Mutating a minibinder against a Halomonas histidine kinase

The target is a multi-sensor hybrid histidine kinase from Halomonas.

Target sequence, possibly a single domain: MTLPLESLREFDIDAGLVYADGDQELYLEVLAMFHEQLTTEFAGLPQRLRTDITTDLARQAHTLKGSASSVGATHIAAAAQVIDQQIKEGKTSLEVELLDRLHASIQSALHELNSVL

Starting binder: YAEFFEGIGNLKDWLRWVLKKHGGLTEEEAEREAERIAERSRRAARRARGEPELRRVLKSLAREMVDLYNELKAR

A model of the two together, with the target as the first chain:
């Protein structure tokens, strides 16, 4: 049994549906792609960002910001936006609270995606 | 109009990930191909006559991304 999409707390469905022009079936397909990203590319990213911020980690943070925005994952997108901006400003270390917030948002989003996908 | 071009950029970066993760391309190759696809969408967006057309451009790019993702995963 899947929950209605509107019951998700980690996803602003209206924002995500802009990228699908209201097509819920397409949106669900995009969410499935995001789920894979969160379990593969972005697995452990908040922890890796505690260390030396490489070009590859910077790219990962930037991609996460864009992907999260595209599906309406507003909490992930907000944290990733701050991280992306700080890296662009040349910071070599990020606040632990910010990284913990990103981690928590990713885990919460995964939990919700497992219930609807 | 600026949010739709940002959206195209977001999907371009996502396409780059798909091409690397599932398409076997290098970072440079994936960026080049993703940019080629996104530029088609940007040209269509520049010709759009209003928000409904911009939303269709964005949906078309997202559909192409999903189709490519599914095709590459099936290999």
């Amino acid at each position: 049994m899947t929950l209605p999409l509107e019951s998700l707390r980690e996803f602003d469905i209206d924002a995500g549906l802009v990228y699908a022009d209201g097509d819920q079936e397409l949106y669900l397909e995009v969410l499935a792609m995001f789920h894979e990203q969160l379990t593969t590319e972005f697995a452990g990213l908040p922890q890796r960002l505690r260390t030396d911020i490489t070009t590859d980690l910077a790219r990962q943070a930037h991609t996460l910001k864009g992907s999260a925005s595209s599906v309406g994952a507003t909490h992930i997108a907000a944290a990733a936006q701050v991280i992306d901006q700080q890296i662009k400003e040349g910071k070599t270390s990020l606040e632990v609270e910010l990284l913990d917030r990103l981690h928590a948002s990713i885990q919460s989003a995964l939990h919700e995606l497992n219930s609807v996908l | 109009y600026a949010e739709f071009f940002e959206g195209i950029g977001n999907l371009k970066d996502w396409l780059r990930w798909v091409l690397k993760k599932h398409g076997g391309l290098t970072e440079e190759e994936a960026e080049r191909e993703a940019e080629r696809i996104a530029e088609r969408s940007r040209r269509a967006a520049r010709r759009a006559r209003g928000e409904p057309e911009l939303r269709r451009v964005l949906k078309s790019l997202a559909r192409e991304m999903v189709d490519l993702y599914n095709e590459l995963k099936a290999r």

All structures and outcomes here are computed predictions, not measurements.

The first design carries Phe4Val/Ala62Trp/Val66Asn. In the starting binder, Phe4 grazes target Val18, while on helix 3 Ala62 brushes target Tyr19 and Leu26, and Val66 rests on target Leu26, Glu29 and Met33. The design is predicted to bind worse, so the starting binder remains the current lead. Trp62 makes broad contact and Asn66 hydrogen-bonds to target Glu29, but binder Arg63 loses its salt bridge to that glutamate. The indole may be too bulky for the helix to settle.

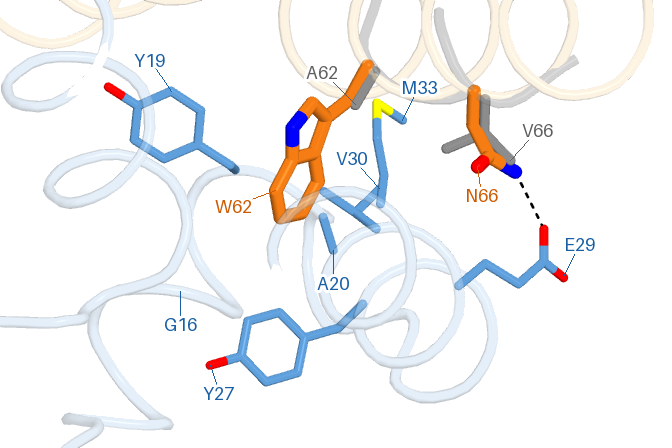
Ala62Trp/Val66Asn near target Tyr19, Glu29 and Val30, with old side chains gray, new ones orange and target residues blue. These views use one predicted model apiece and draw its polar contacts as dashes; the text follows the consensus of the predictions, so the two can differ.

Next comes Asn10Leu/Trp14His/Lys59Val. On helix 1, Asn10 hydrogen-bonds to target Tyr19 and Trp14 covers a patch including target Val30, Met33 and Phe34; on helix 3, Lys59 pairs with target Asp23. The modelled interface deteriorates. That hydrogen bond and salt bridge vanish, and His14 bonds to target Gln37 and Ser70 but leaves the hydrophobic patch. Any of these losses could be responsible.

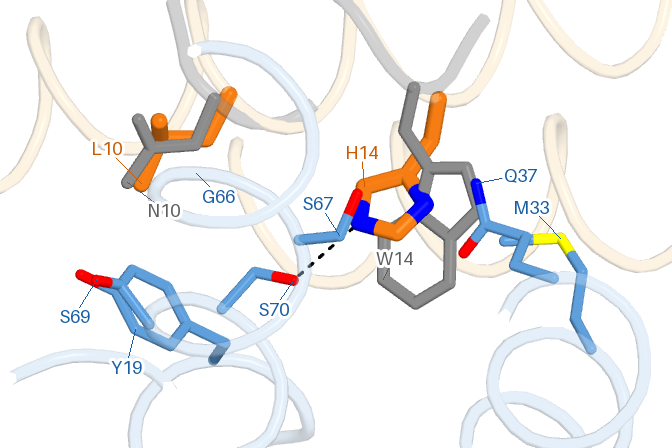
Trp14His/Asn10Leu beside target Tyr19, Gln37 and Ser70.

In Arg16Gln/Arg55His/Val66Gly, the mutations replace Arg16, which skims target Arg59 and Thr63, Arg55, which pairs with target Asp21, and Val66 again. Predicted binding is worse. His55 reaches Asp21 without a salt bridge, and Gly66 gives up nearly all packing. Glycine may also loosen the helix.

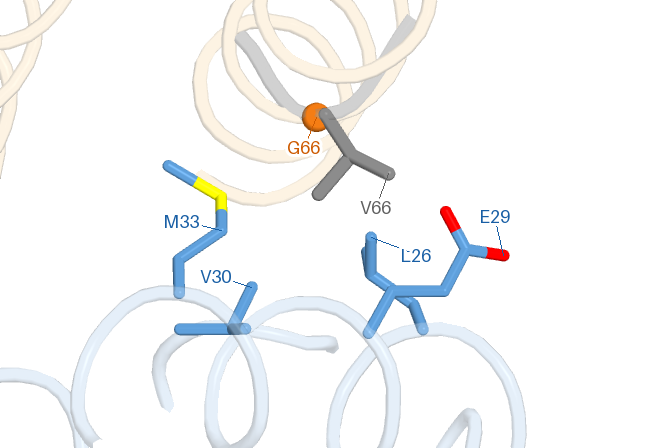
Val66Gly opposite target Leu26, Glu29 and Met33.

Gly7Trp/Lys21Thr/Val66His alters the same valine along with Gly7, just touching target Tyr19, and Lys21, just touching target Glu36 and Thr40. Here the modelled interface deteriorates. Trp7 gains packing against target Val18 and Tyr19 and new hydrogen bonds form elsewhere, while His66 loses target Leu26. These mixed changes offer no clear explanation.

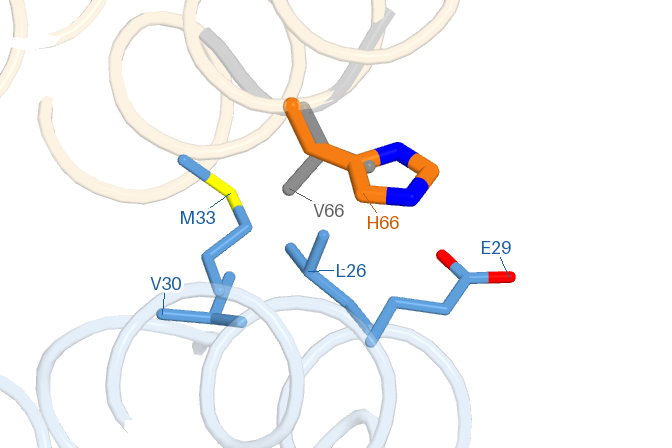
Val66His with target Leu26, Glu29 and Met33.

Asn10Asp/Val18Met/His22Lys changes the hydrogen-bond partners of target Tyr19 (Asn10) and Glu36 (His22), plus binder Val18, which grazes target Met33. Predicted binding is about the same, and the current lead stays. Asp10 keeps its hydrogen bond and Lys22 forms a salt bridge with Glu36, perhaps offset by binder Trp14 losing its bond to target Gln37.

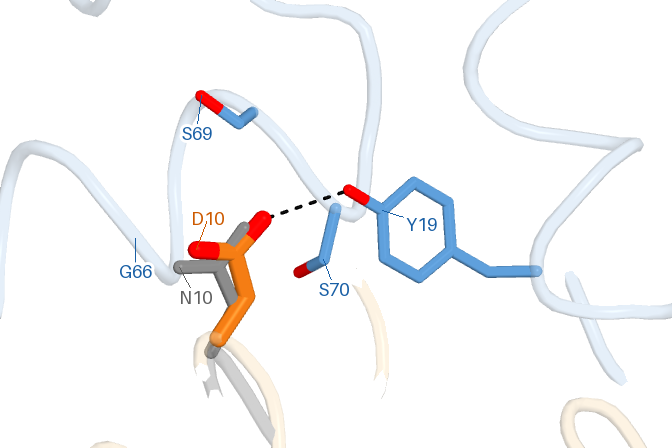
Asn10Asp near target Tyr19 and Gly66.

Arg55His/Arg56Leu/Ala62Phe replaces both arginines near target Asp21, one salt-bridged and one marginal, and the alanine beside target Tyr19 and Leu26. This design is predicted to bind worse. Phe62 presses against both residues, but the salt bridge goes, as does binder Asn10's bond to Tyr19. Both His55 and an aromatic at 62 have now appeared twice in poorer designs, so either may be at fault.

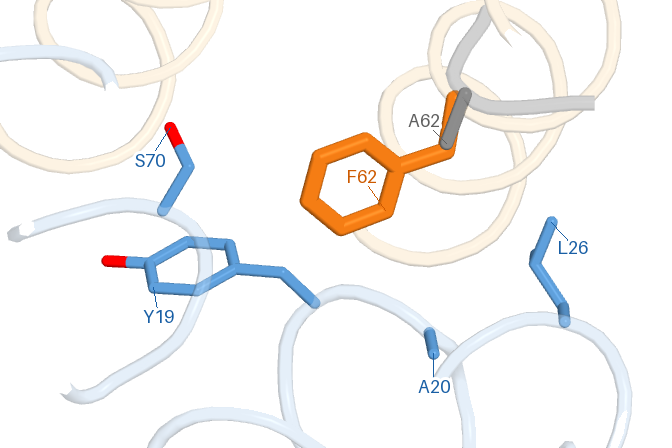
Ala62Phe among target Tyr19, Ala20, Leu26 and Ser70.

With Trp14Leu/Val18Phe/Glu27Trp, the binder exchanges the tryptophan on the hydrophobic patch, the valine near target Met33, and the helix 2 glutamate paired with target Arg59. The modelled interface is neither better nor worse. Leu14 reaches only target Met33 and Ser67, and Trp27 leans on Arg59 without a charge pair. Phe18 now lies against Met33, which may compensate.

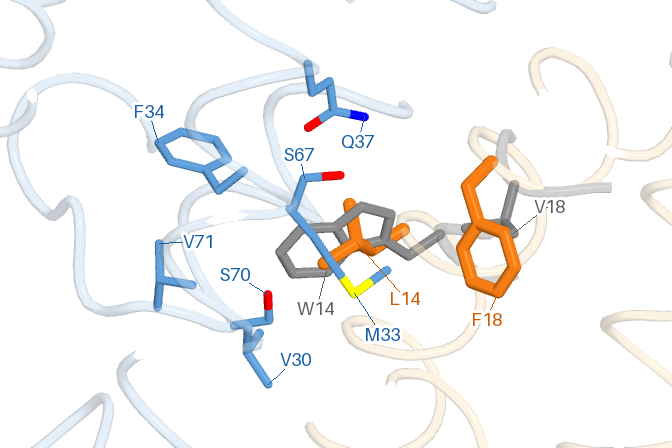
Trp14Leu/Val18Phe over target Val30, Met33 and Phe34.

Gly7Ala/Trp14Met/His22Tyr revisits the glycine by target Tyr19, the same tryptophan and the histidine bonded to target Glu36. The modelled interface improves, and this becomes the current lead. Ala7 sits against Tyr19, Tyr22 adds packing to its Glu36 hydrogen bond, and binder Arg16 bonds to target Thr63. Met14 retains target Val30, Met33 and Phe34, so its flexible, nonpolar chain may fit this patch particularly well.

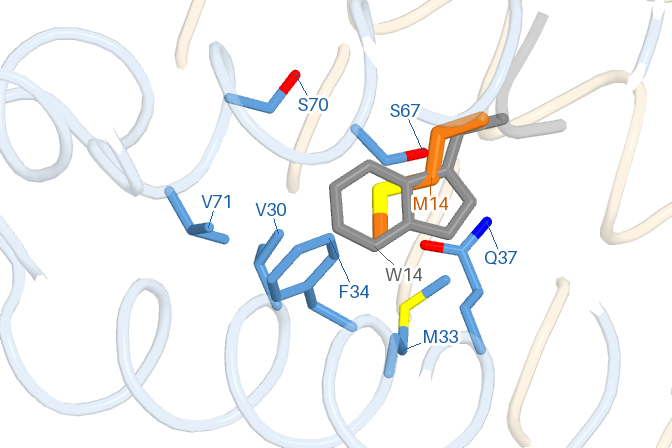
Trp14Met against target Val30, Met33, Phe34 and Gln37.

On that background comes Tyr22His/Glu27Gln/Glu64Ala. Tyr22 engages target Glu36 and Glu27 target Arg59, while Glu64 has no lasting contact. Predicted binding hardly moves. His22 keeps the hydrogen bond and Gln27 still touches Arg59, suggesting that the tyrosine packing and this salt bridge are dispensable.

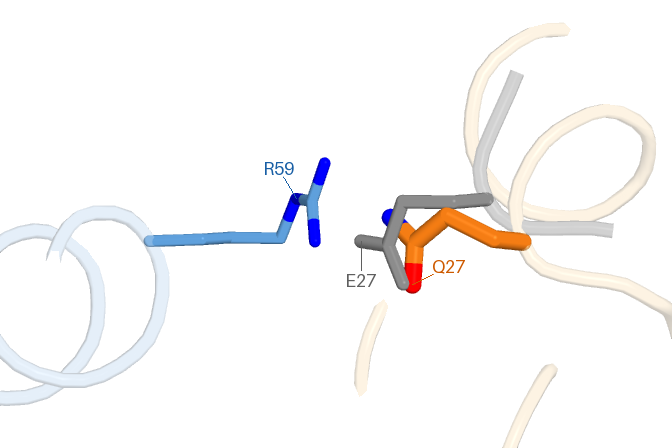
Glu27Gln beside target Arg59.

Ala7Gly/Tyr22His/Arg43Glu reverts the residues lying on target Tyr19 and Glu36 and flips a helix 2 charge outside the interface. Again the design is predicted to bind about as well as the current lead. Both reverted positions lose packing at no evident cost, which points to Met14 as the likely source of the earlier gain.

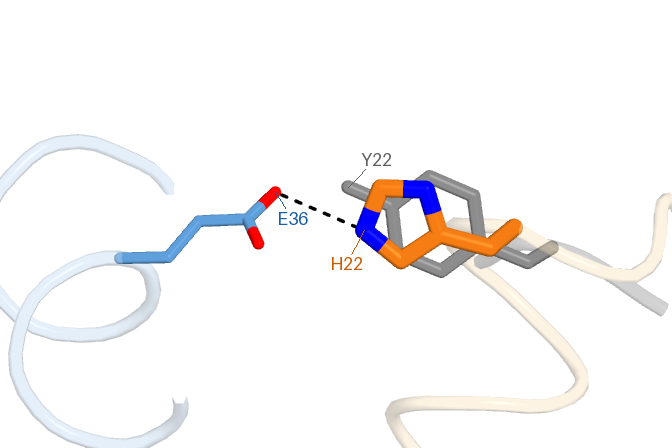
Tyr22His next to target Glu36.

In Ala2Pro/Arg32Glu/Lys59Arg, only Lys59 starts with steady contacts, to target Ala20, Asp21, Asp23 and Leu26. The design is predicted to bind better, and all three mutations pass into the current lead. Binder Arg59 keeps the Asp23 salt bridge but loses Leu26, so the contacts do not explain the gain. Pro2 or Glu32 might instead help the binder's own fold.

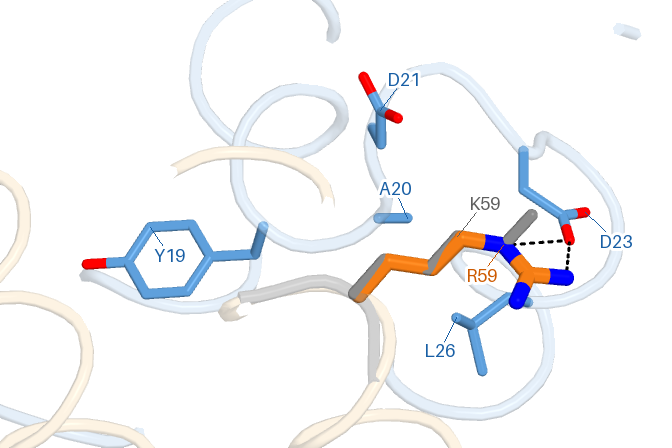
Lys59Arg near target Ala20, Asp21 and Asp23.

Asp13Thr/Arg63Phe/Val66Lys follows. Asp13 hydrogen-bonds to target His62, Arg63 pairs with target Glu29, and Val66 touches target Leu26 and Glu29. Little changes in predicted binding. The hydrogen bond and salt bridge go, but binder Glu6 and Asn10 pick up target Lys65, possibly in compensation. Lys66 keeps both of valine's packing partners, which may be why it is tolerated.

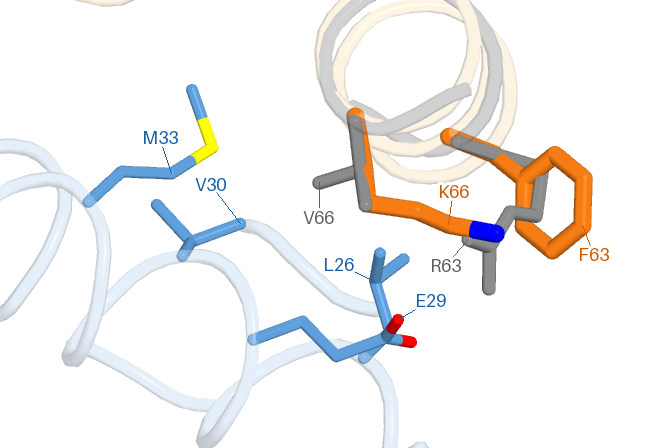
Val66Lys/Arg63Phe facing target Leu26 and Glu29.

Asp13Leu/Arg56Tyr/Tyr69Ile replaces that aspartate, the arginine skimming target Asp21, and Tyr69, which rests on target Met33 and bonds to target Glu36. The modelled interface holds level. Leu13 lies against target His62 and Thr63, and Ile69 keeps only Met33. Nonpolar contact may make up for the lost hydrogen bonds.

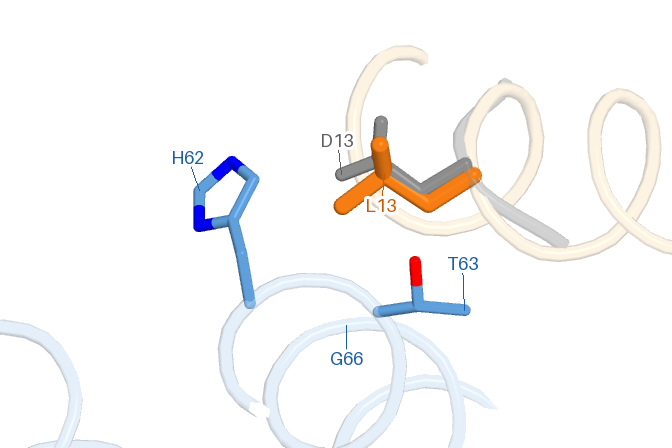
Asp13Leu beside target His62 and Thr63.

Pro2Ala/Asn70Pro/Glu71Arg involves almost no target contact, with only Asn70 brushing target Glu29. Predicted binding is far worse. None of the new residues holds onto the target, and the contacts give no explanation. Proline lacks a backbone amide hydrogen, so Pro70 plausibly distorts helix 3 beside binder Tyr69, although losing Pro2 could contribute.

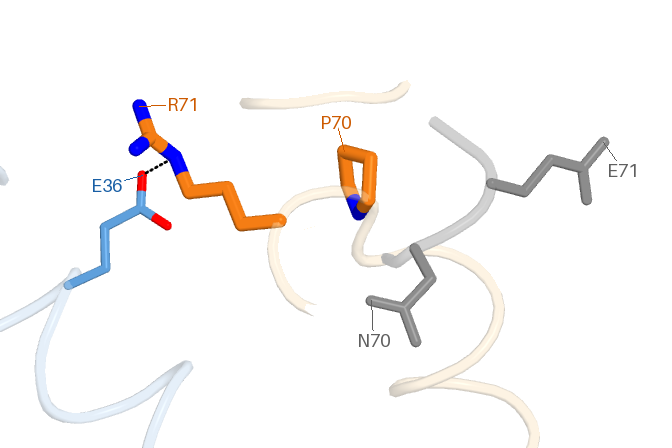
Glu71Arg/Asn70Pro with target Glu36, the old binder superimposed on the new pose.

Leu19Val/Arg59Lys/Ser60Asp changes the partner of target Asp23 and two residues without steady contacts. The prediction is for similar binding. Lys59 keeps the salt bridge and regains target Leu26, while binder Lys21 pairs with target Glu41. Either basic residue seems to suit the target's acidic loop.

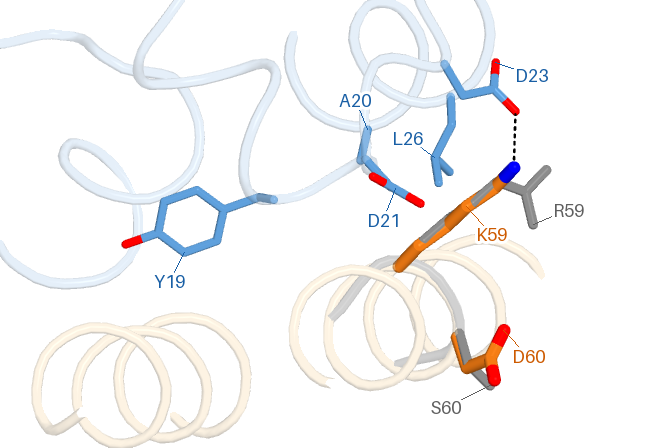
Arg59Lys/Ser60Asp near target Asp21, Asp23 and Leu26.

Arg16His/Glu27Asp/Arg59Lys repeats that reversion and alters two residues resting on target Arg59: Arg16, also bonded to target Thr63, and the salt-bridging Glu27. The modelled interface is about as good as the current lead's. His16 loses the hydrogen bond and Asp27 the salt bridge, while binder Trp17 bonds to target Glu41. The lost interactions appear minor, and arginine at binder position 59 again shows no clear advantage.

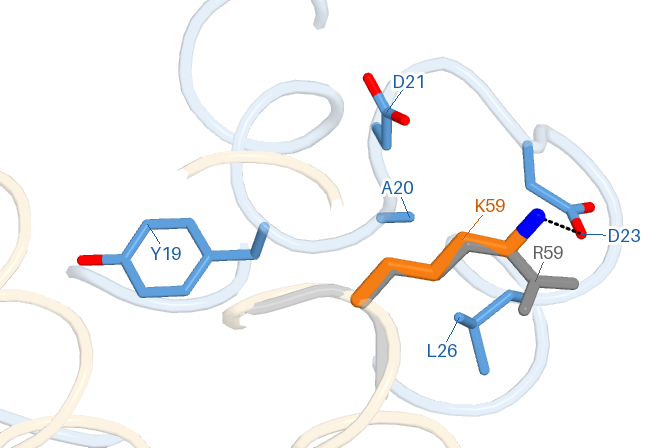
Arg59Lys with target Ala20, Asp21 and Asp23.

The best design overall carries Ala2Pro/Gly7Ala/Trp14Met/His22Tyr/Arg32Glu/Lys59Arg. It is predicted to bind far better than the starting binder, and its interface is modelled with confidence.

Final binder: YPEFFEAIGNLKDMLRWVLKKYGGLTEEEAEEEAERIAERSRRAARRARGEPELRRVLRSLAREMVDLYNELKAR

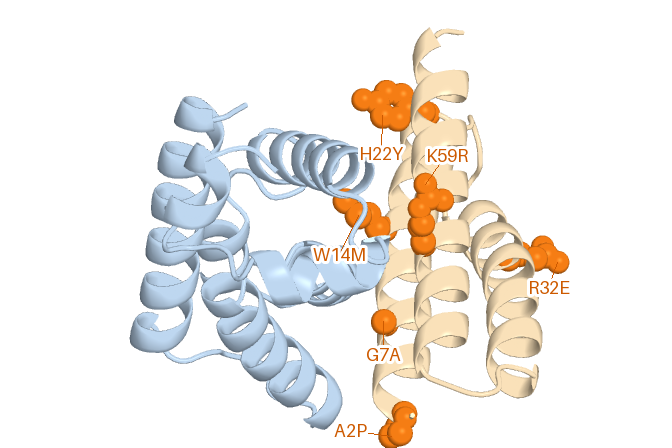
The whole final complex, with the target pale blue, the binder pale orange and side chains that differ from the start as orange spheres.

The predictions favor a binder that lays helices 1 and 3 across the target's nonpolar surface. Binder position 14 wants a hydrophobic side chain reaching target Val30, Met33 and Phe34, with methionine apparently the best of those tried. Around it, binder Leu11 and Leu58 cover target Tyr19, Met65 covers target Val30 and Met33, and Trp17 lies along target Glu36 and Gln37. Asparagine or aspartate at binder position 10 supplies a hydrogen bond to Tyr19, while Arg55 and either lysine or arginine at 59 complement target Asp21 and Asp23. Valine or lysine at binder position 66 spans target Leu26 and Glu29, and binder positions 13, 22 and 27 are permissive.

The predictions argue against aromatics at binder position 62, histidine at 14 or 55, valine at 59, and asparagine, glycine or histidine at 66, and most strongly against proline within helix 3. Each of these came with other mutations, so the individual blame remains an inference.